A phenylalanine set in a strand, amid other aromatic side chains and glycine-containing loops, marks the site considered here on dihydrodipicolinate reductase from Nitratireductor sp.

The target sequence, possibly a single domain of the enzyme, was: MWIIRVLTFWLLGTSSLMAAALSEPEMRTVLSGNSIISPDFGCVYYDPSGKSVSVIRSGEKFDGRWIIKDGLYYSNGQCGLTGCTLDGEWPSFTFNRTDGGYTQPVIVIKGNYCEKDGIVS

The starting design, a helical minibinder of 67 residues, was: SREKEIAELKEDLGNTAKMVAYFKRMYRETKANGGGAKAEKDLKFYKRMIILISEFYILLEQLLAAV

The predicted pose of the binder on its target:
């Protein structure tokens, strides 16, 4: 009984934050099978298999990996092994690395936008 | 399977190495040709990417060795 009340109080206290971080399933719904546009990097497509395709401003393409674990996003990008939360609401989100050293606004687009025309405009 | 896991890790190593090489090249070119605030911002970004991606590469090597 007291453990349930303590957990409920703790959760209620954290829910008052301005920028609500997406839960793991919400983040997976937003990213899996979709693309992001990032001003610092370009375009990234998130294949549901956990593979990714990055197309940077120069047109160079890189294959990579992405993982969501315990509510944090990891990749071979700037989130790296430190991990990021994803905050915001469709289609405008922000990656925030948990160390406070990286913040990246992104726009999410359904499907593999990165390998269509006009990927980095 | 173990064979599939090894193949995927080797592919990941190759792809990660390409990213490191790209950012190292961009660093060299920007340092050689650049000046001013934009170039300094770009150099900091490239250096950060090189460090982070190299750490990821090392992790992939450790995972492959453990398979």
């Amino acid at each position: 009984m007291w453990i349930i009340r303590v957990l409920t109080f703790w959760l209620l206290g954290t829910s008052s934050l301005m920028a609500a971080a997406l839960s793991e399933p919400e983040m997976r719904t937003v990213l899996s099978g979709n693309s992001i546009i990032s001003p610092d990097f370009g375009c990234v497509y998130y294949d549901p298999s956990g593979k990714s395709v990055s197309v940077i401003r120069s047109g160079e393409k890189f294959d990579g990996r992405w993982i969501i674990k315990d509510g944090l996003y990891y990749s071979n990008g700037q989130c790296g092994l430190t991990g990021c939360t994803l905050d915001g609401e469709w289609p405008s989100f922000t990656f925030n690395r948990t160390d406070g050293g990286y913040t990246q606004p992104v726009i999410v687009i359904k499907g593999n936008y990165c390998e269509k025309d006009g990927i980095v405009s | 399977s173990r064979e599939k896991e090894i193949a995927e890790l080797k592919e990941d190593l190759g792809n990660t190495a390409k990213m490191v090489a790209y950012f190292k090249r961009m660093y060299r070119e920007t340092k050689a040709n650049g000046g001013g605030a934009k170039a300094e911002k770009d150099l900091k970004f490239y250096k950060r990417m090189i460090i982070l991606i190299s750490e990821f590469y090392i992790l992939l090597e450790q995972l492959l060795a453990a398979v």

Each variant carried one substitution and was compared with the working design, the best obtained up to that point. Every structure and every effect on binding described here came from computation rather than experiment.

The binder with Phe56Leu, in its second helix, was predicted to bind less avidly than the starting design. Leucine kept the position hydrophobic but gave up the aromatic ring. Neither binder could be placed reliably on the target, so no particular contact could be blamed.

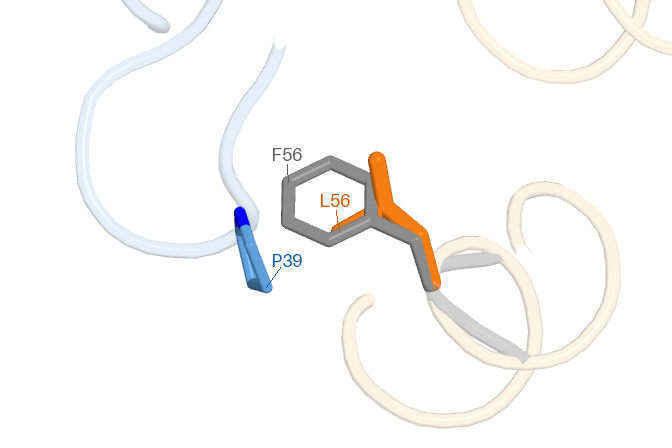
Phe56Leu near target Pro39, with the old binder laid onto the new pose; the old side chain is gray, the new one orange and target residues blue. Here and below, any dashes link polar atoms that lie close in one sampled model; a bond that most other predictions lack is treated as absent in the text.

The Tyr22Ile variant, altered in the first helix, seemed in the model to bind less strongly than the working design. Its placement was uncertain, leaving open whether the lost ring or the branched shape of isoleucine was responsible.

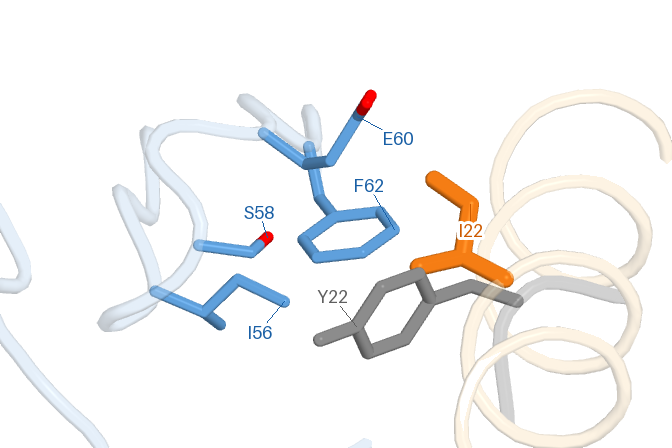
Tyr22Ile with target Ile56, Ser58, Glu60 and Phe62.

For Tyr22Glu, predicted binding worsened. A negative charge had replaced a broad aromatic surface, although without a dependable model of the complex the two effects could not be separated.

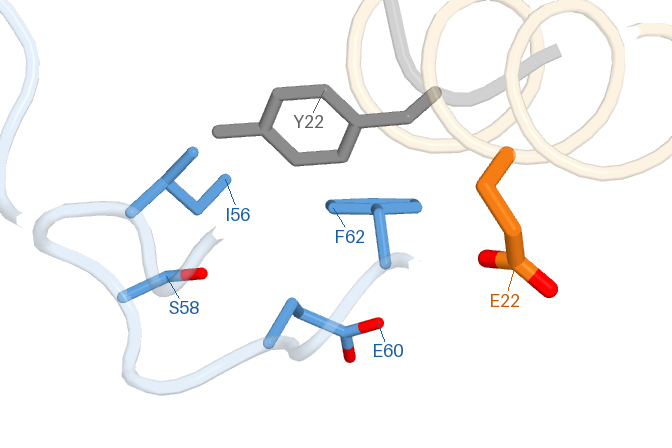
Tyr22Glu with target Ile56, Ser58, Glu60 and Phe62.

With Glu61Lys, the binder was expected to bind about as avidly as the working design. Reversing this charge on the second helix left the binding mode unresolved, and the substitution was not kept.

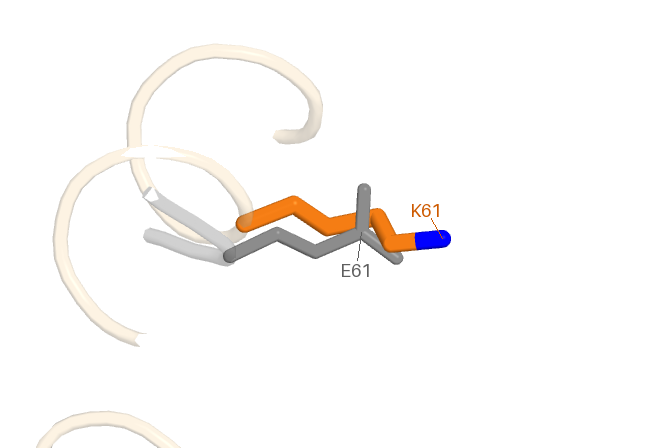
Glu61Lys, with no target residue close enough to be drawn.

The Ile53Trp variant appeared, by calculation, to bind less strongly. The bulky indole may have been hard to accommodate on the second helix, but there were no trustworthy contacts to support that reading.

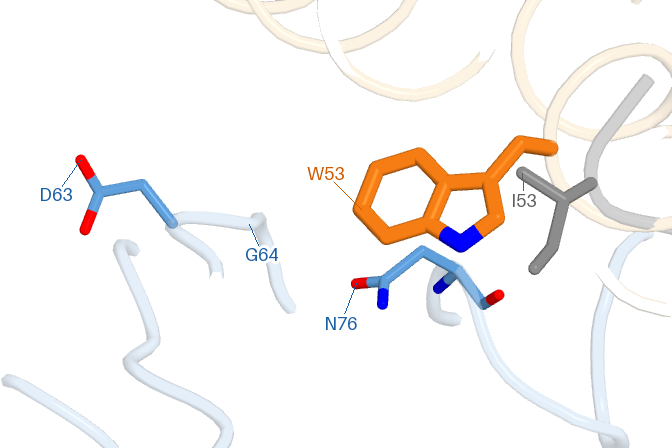
Ile53Trp with target Asp63, Gly64 and Asn76.

The consequence of Phe23Val was a decline in computed binding. Valine is smaller than phenylalanine and less suited to a helix, and either property might have mattered in a complex that remained poorly defined.

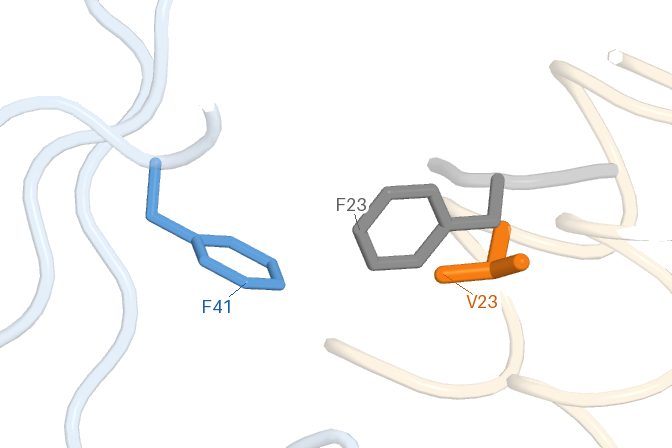
Phe23Val with target Phe41.

The binder with Met49Gln was predicted to bind far more avidly than the starting design, and it became the working design. The complex now had a well-defined arrangement, in which Gln49, on the second helix, lay against target Phe41 and formed a hydrogen bond to the backbone of target Gly77. Glutamine has roughly the reach of methionine but ends in an amide, so it plausibly combined packing with a directional bond that fixed the helix against the loop.

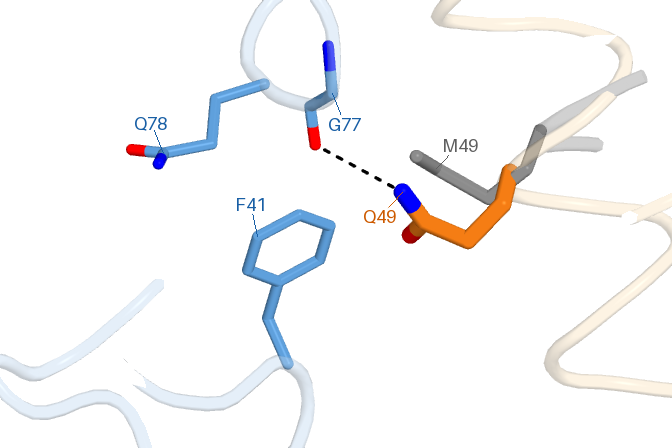
Met49Gln with target Phe41, Gly77 and Gln78.

The Asn15Asp variant was modelled as binding far less strongly than this new working design. Asn15, on the first helix, had rested against target Asp63, and after the substitution the binder could no longer be positioned with confidence. Since the two side chains have nearly the same shape, repulsion between neighbouring carboxylates was the likely cause.

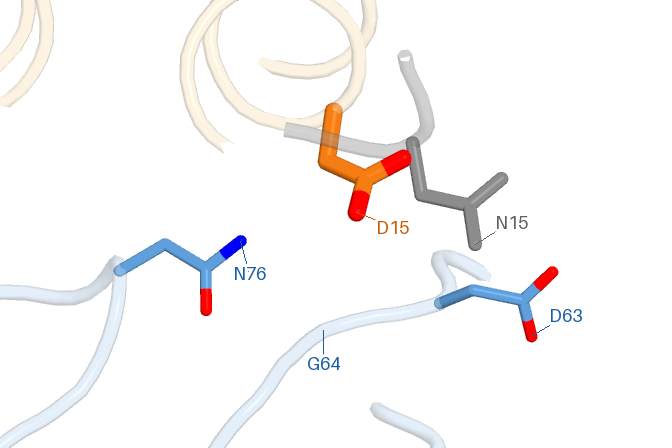
Asn15Asp with target Asp63, Gly64 and Asn76.

With Ile58Phe, predicted binding fell sharply. Ile58, on the second helix, had only grazed target Leu81, yet the variant lacked a reliable binding mode. So marginal a contact did not explain so large a loss.

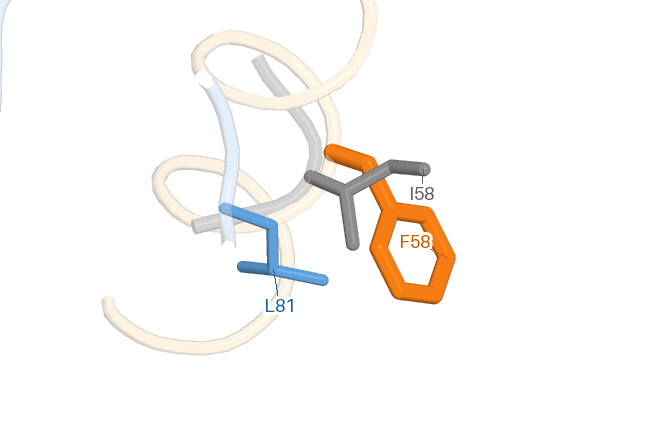
Ile58Phe near target Leu81, with the variant laid onto the earlier design's pose.

The binder carrying Tyr22Trp was expected to bind about as avidly as the working design. Tyr22 had packed against target Ile56, Glu60 and Phe62 and hydrogen-bonded to target Ser58. Tryptophan kept the packing without that bond, while binder Phe45 lost contact with target Asp40. The patch evidently had room for a larger ring but offered no net reward, and tyrosine was retained.

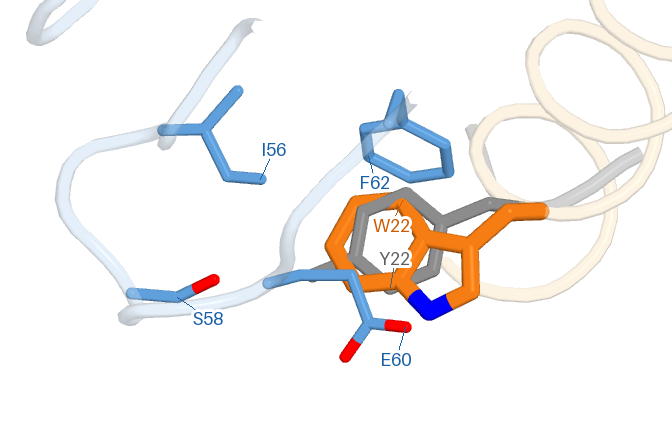
Tyr22Trp with target Ile56, Ser58, Glu60 and Phe62.

The Phe56Tyr variant seemed, in the prediction, to bind far less strongly. Phe56 had nestled among target Arg65, Ile67, Tyr74, Ser75 and Asn76, whereas tyrosine retained only Asn76. This suggested a snug pocket with neither space nor a suitable partner for the added hydroxyl.

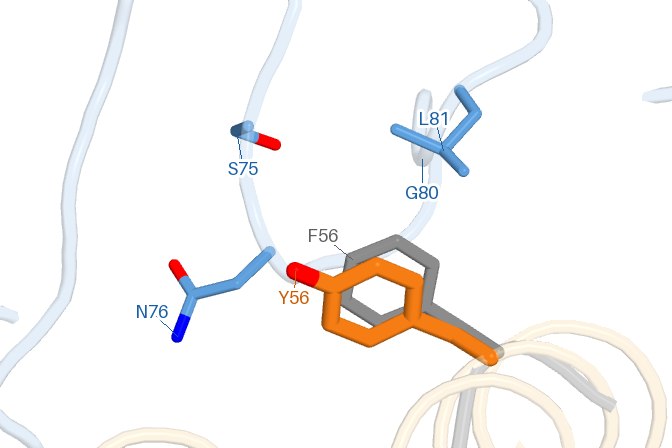
Phe56Tyr with target Ser75, Asn76, Gly80 and Leu81, the old binder laid onto the new pose.

For Met19Trp, computed binding worsened greatly. Met19 had reached from the first helix to target Phe41, Phe62 and Asn76, and with tryptophan no credible placement remained. A slender, flexible methionine can adapt to neighbouring rings in a way that a rigid indole probably could not.

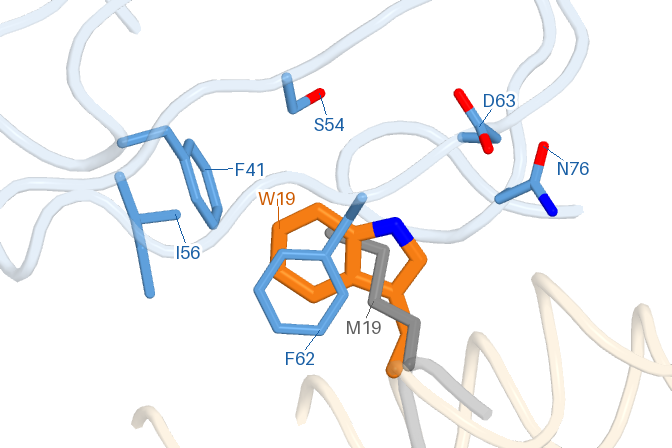
Met19Trp with target Phe41, Ser54, Ile56, Phe62, Asp63 and Asn76.

The binder with Phe56His was predicted to bind far less avidly. Histidine gave up the pocket contacts of phenylalanine and touched only target Gly80, and the binder shifted. Its Asn15 gained a hydrogen bond to the backbone of target Asp63, and its Gln49 packed against and bonded to target Gln78. However, binder Met19 and Gln49 parted from target Phe41, and binder Phe23 from target Ile56. The smaller, more polar ring apparently suited the pocket poorly, and the new bonds did not offset the lost packing.

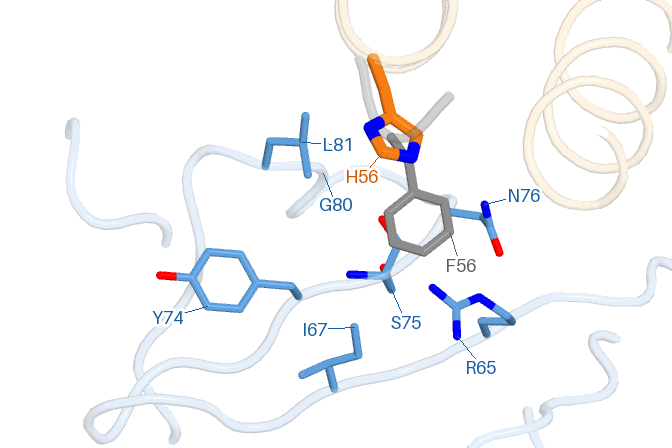
Phe56His with target Arg65, Ile67, Tyr74, Ser75, Asn76, Gly80 and Leu81.

The Leu52Tyr variant was modelled as binding more strongly, and the substitution joined Met49Gln in the working design. Leu52, on the second helix, had touched target Tyr102, whereas tyrosine lay against target Gln78 and Arg97. Binder Arg48 and Gln49 also gained hydrogen bonds to Gln78, with Gln49 packing against it as well. A flat ring suits the faces of amide and guanidinium groups, and here it may have helped to organise the polar contacts around the loop.

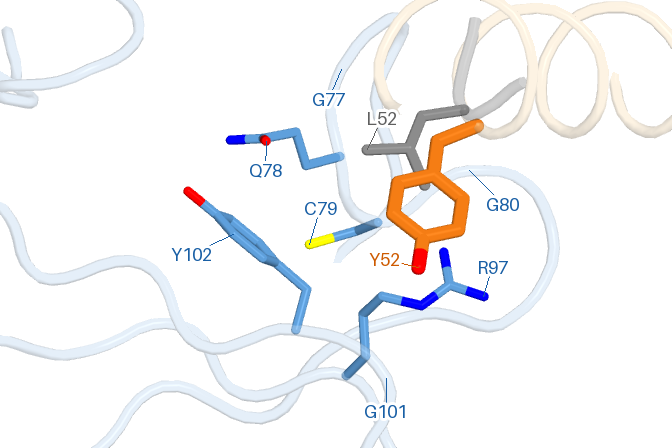
Leu52Tyr with target residues including Gly77, Gln78, Arg97 and Tyr102.

With Tyr22Phe, predicted binding held about level. The ring still met target Ile56, Glu60 and Phe62, although the hydrogen bond to target Ser58 was gone. Together with the tolerance of tryptophan, and the losses with isoleucine and glutamate in the starting design, this implied that the ring mattered more than its hydroxyl. Tyrosine stayed.

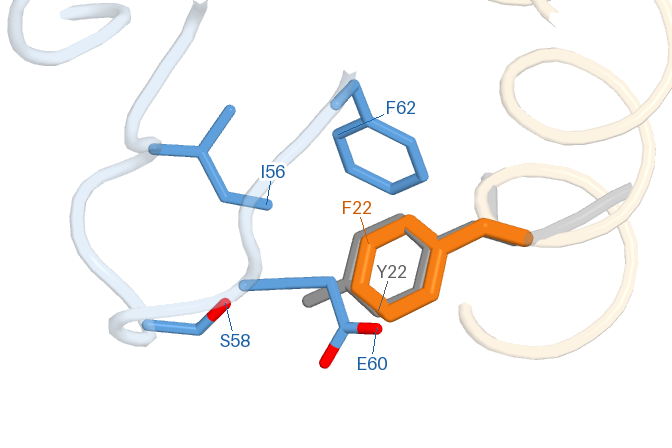
Tyr22Phe with target Ile56, Ser58, Glu60 and Phe62.

The binder bearing Phe56Trp was expected to bind far less avidly than the working design. Tryptophan kept contact with target Tyr74, Ser75, Asn76 and Gly80 and reached Leu81, but lost Arg65 and Ile67. Although binder Lys18 now touched target Phe62, binder Met19, Phe23 and Gln49 separated from target Asn76, Ile56 and Phe41, respectively. The larger ring probably could not settle as phenylalanine had, disturbing the fit of both helices.

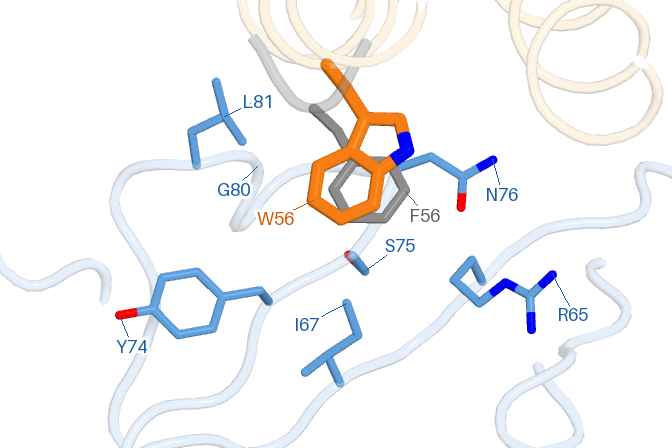
Phe56Trp with target Arg65, Ile67, Tyr74, Ser75, Asn76, Gly80 and Leu81.

The Phe23Tyr variant appeared, by calculation, to bind far less strongly. Phe23 had leaned on target Ile56, which tyrosine scarcely reached. Binder Met19 and Gln49 also lost target Phe41, and binder Arg48 lost its hydrogen bond to target Gln78. The hydroxyl may have been unwelcome in this nonpolar setting, displacing the ring and its neighbours.

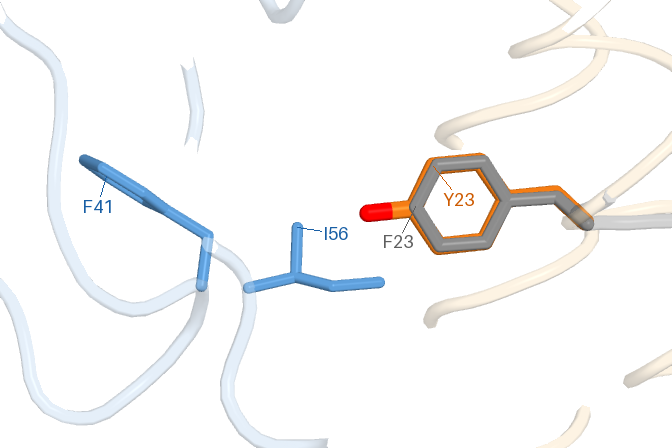
Phe23Tyr with target Phe41 and Ile56.

The best design overall combined Met49Gln and Leu52Tyr. Its interface was modelled with confidence, and it was predicted to bind far better than the start.

Its sequence was: SREKEIAELKEDLGNTAKMVAYFKRMYRETKANGGGAKAEKDLKFYKRQIIYISEFYILLEQLLAAV

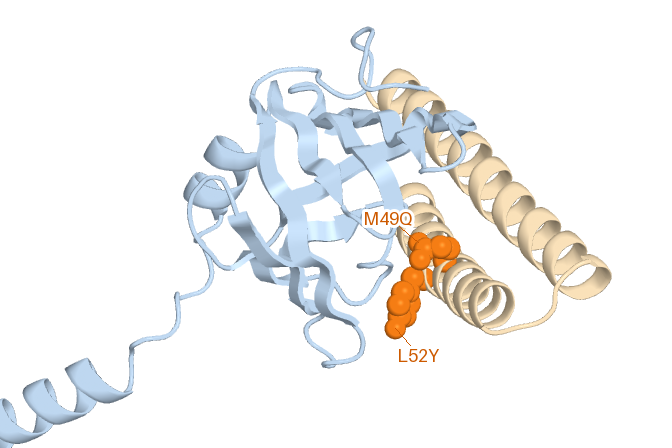
The whole final complex, with the target in pale blue, the binder in pale orange and the side chains that differ from the start as orange spheres.

The predictions favored a binder that covered the target's hydrophobic strand residues while offering polar partners to the adjoining loop. On the second helix, this meant glutamine at position 49, beside target Phe41 and Gln78; tyrosine at 52, against target Gln78 and Arg97; and phenylalanine at 56, in the pocket by target Ile67 and Tyr74, where every replacement tried fared worse. On the first helix, they favored neutral asparagine at 15, flexible methionine at 19, phenylalanine at 23 and an aromatic ring at 22, where tyrosine, phenylalanine and tryptophan served about equally.

Around this core, modelled salt bridges joined binder Asp12 to target Lys51 and Arg65, binder Arg48 to target Asp40, and binder Glu55 to target Arg97, though no substitution tested them. Binder Phe45, Ile53 and Leu59 supplied further packing. The predictions argued against a negative charge facing target Asp63, against bulky rings at binder positions 19, 53 and 58, and against even an added hydroxyl on the phenylalanines at 23 and 56.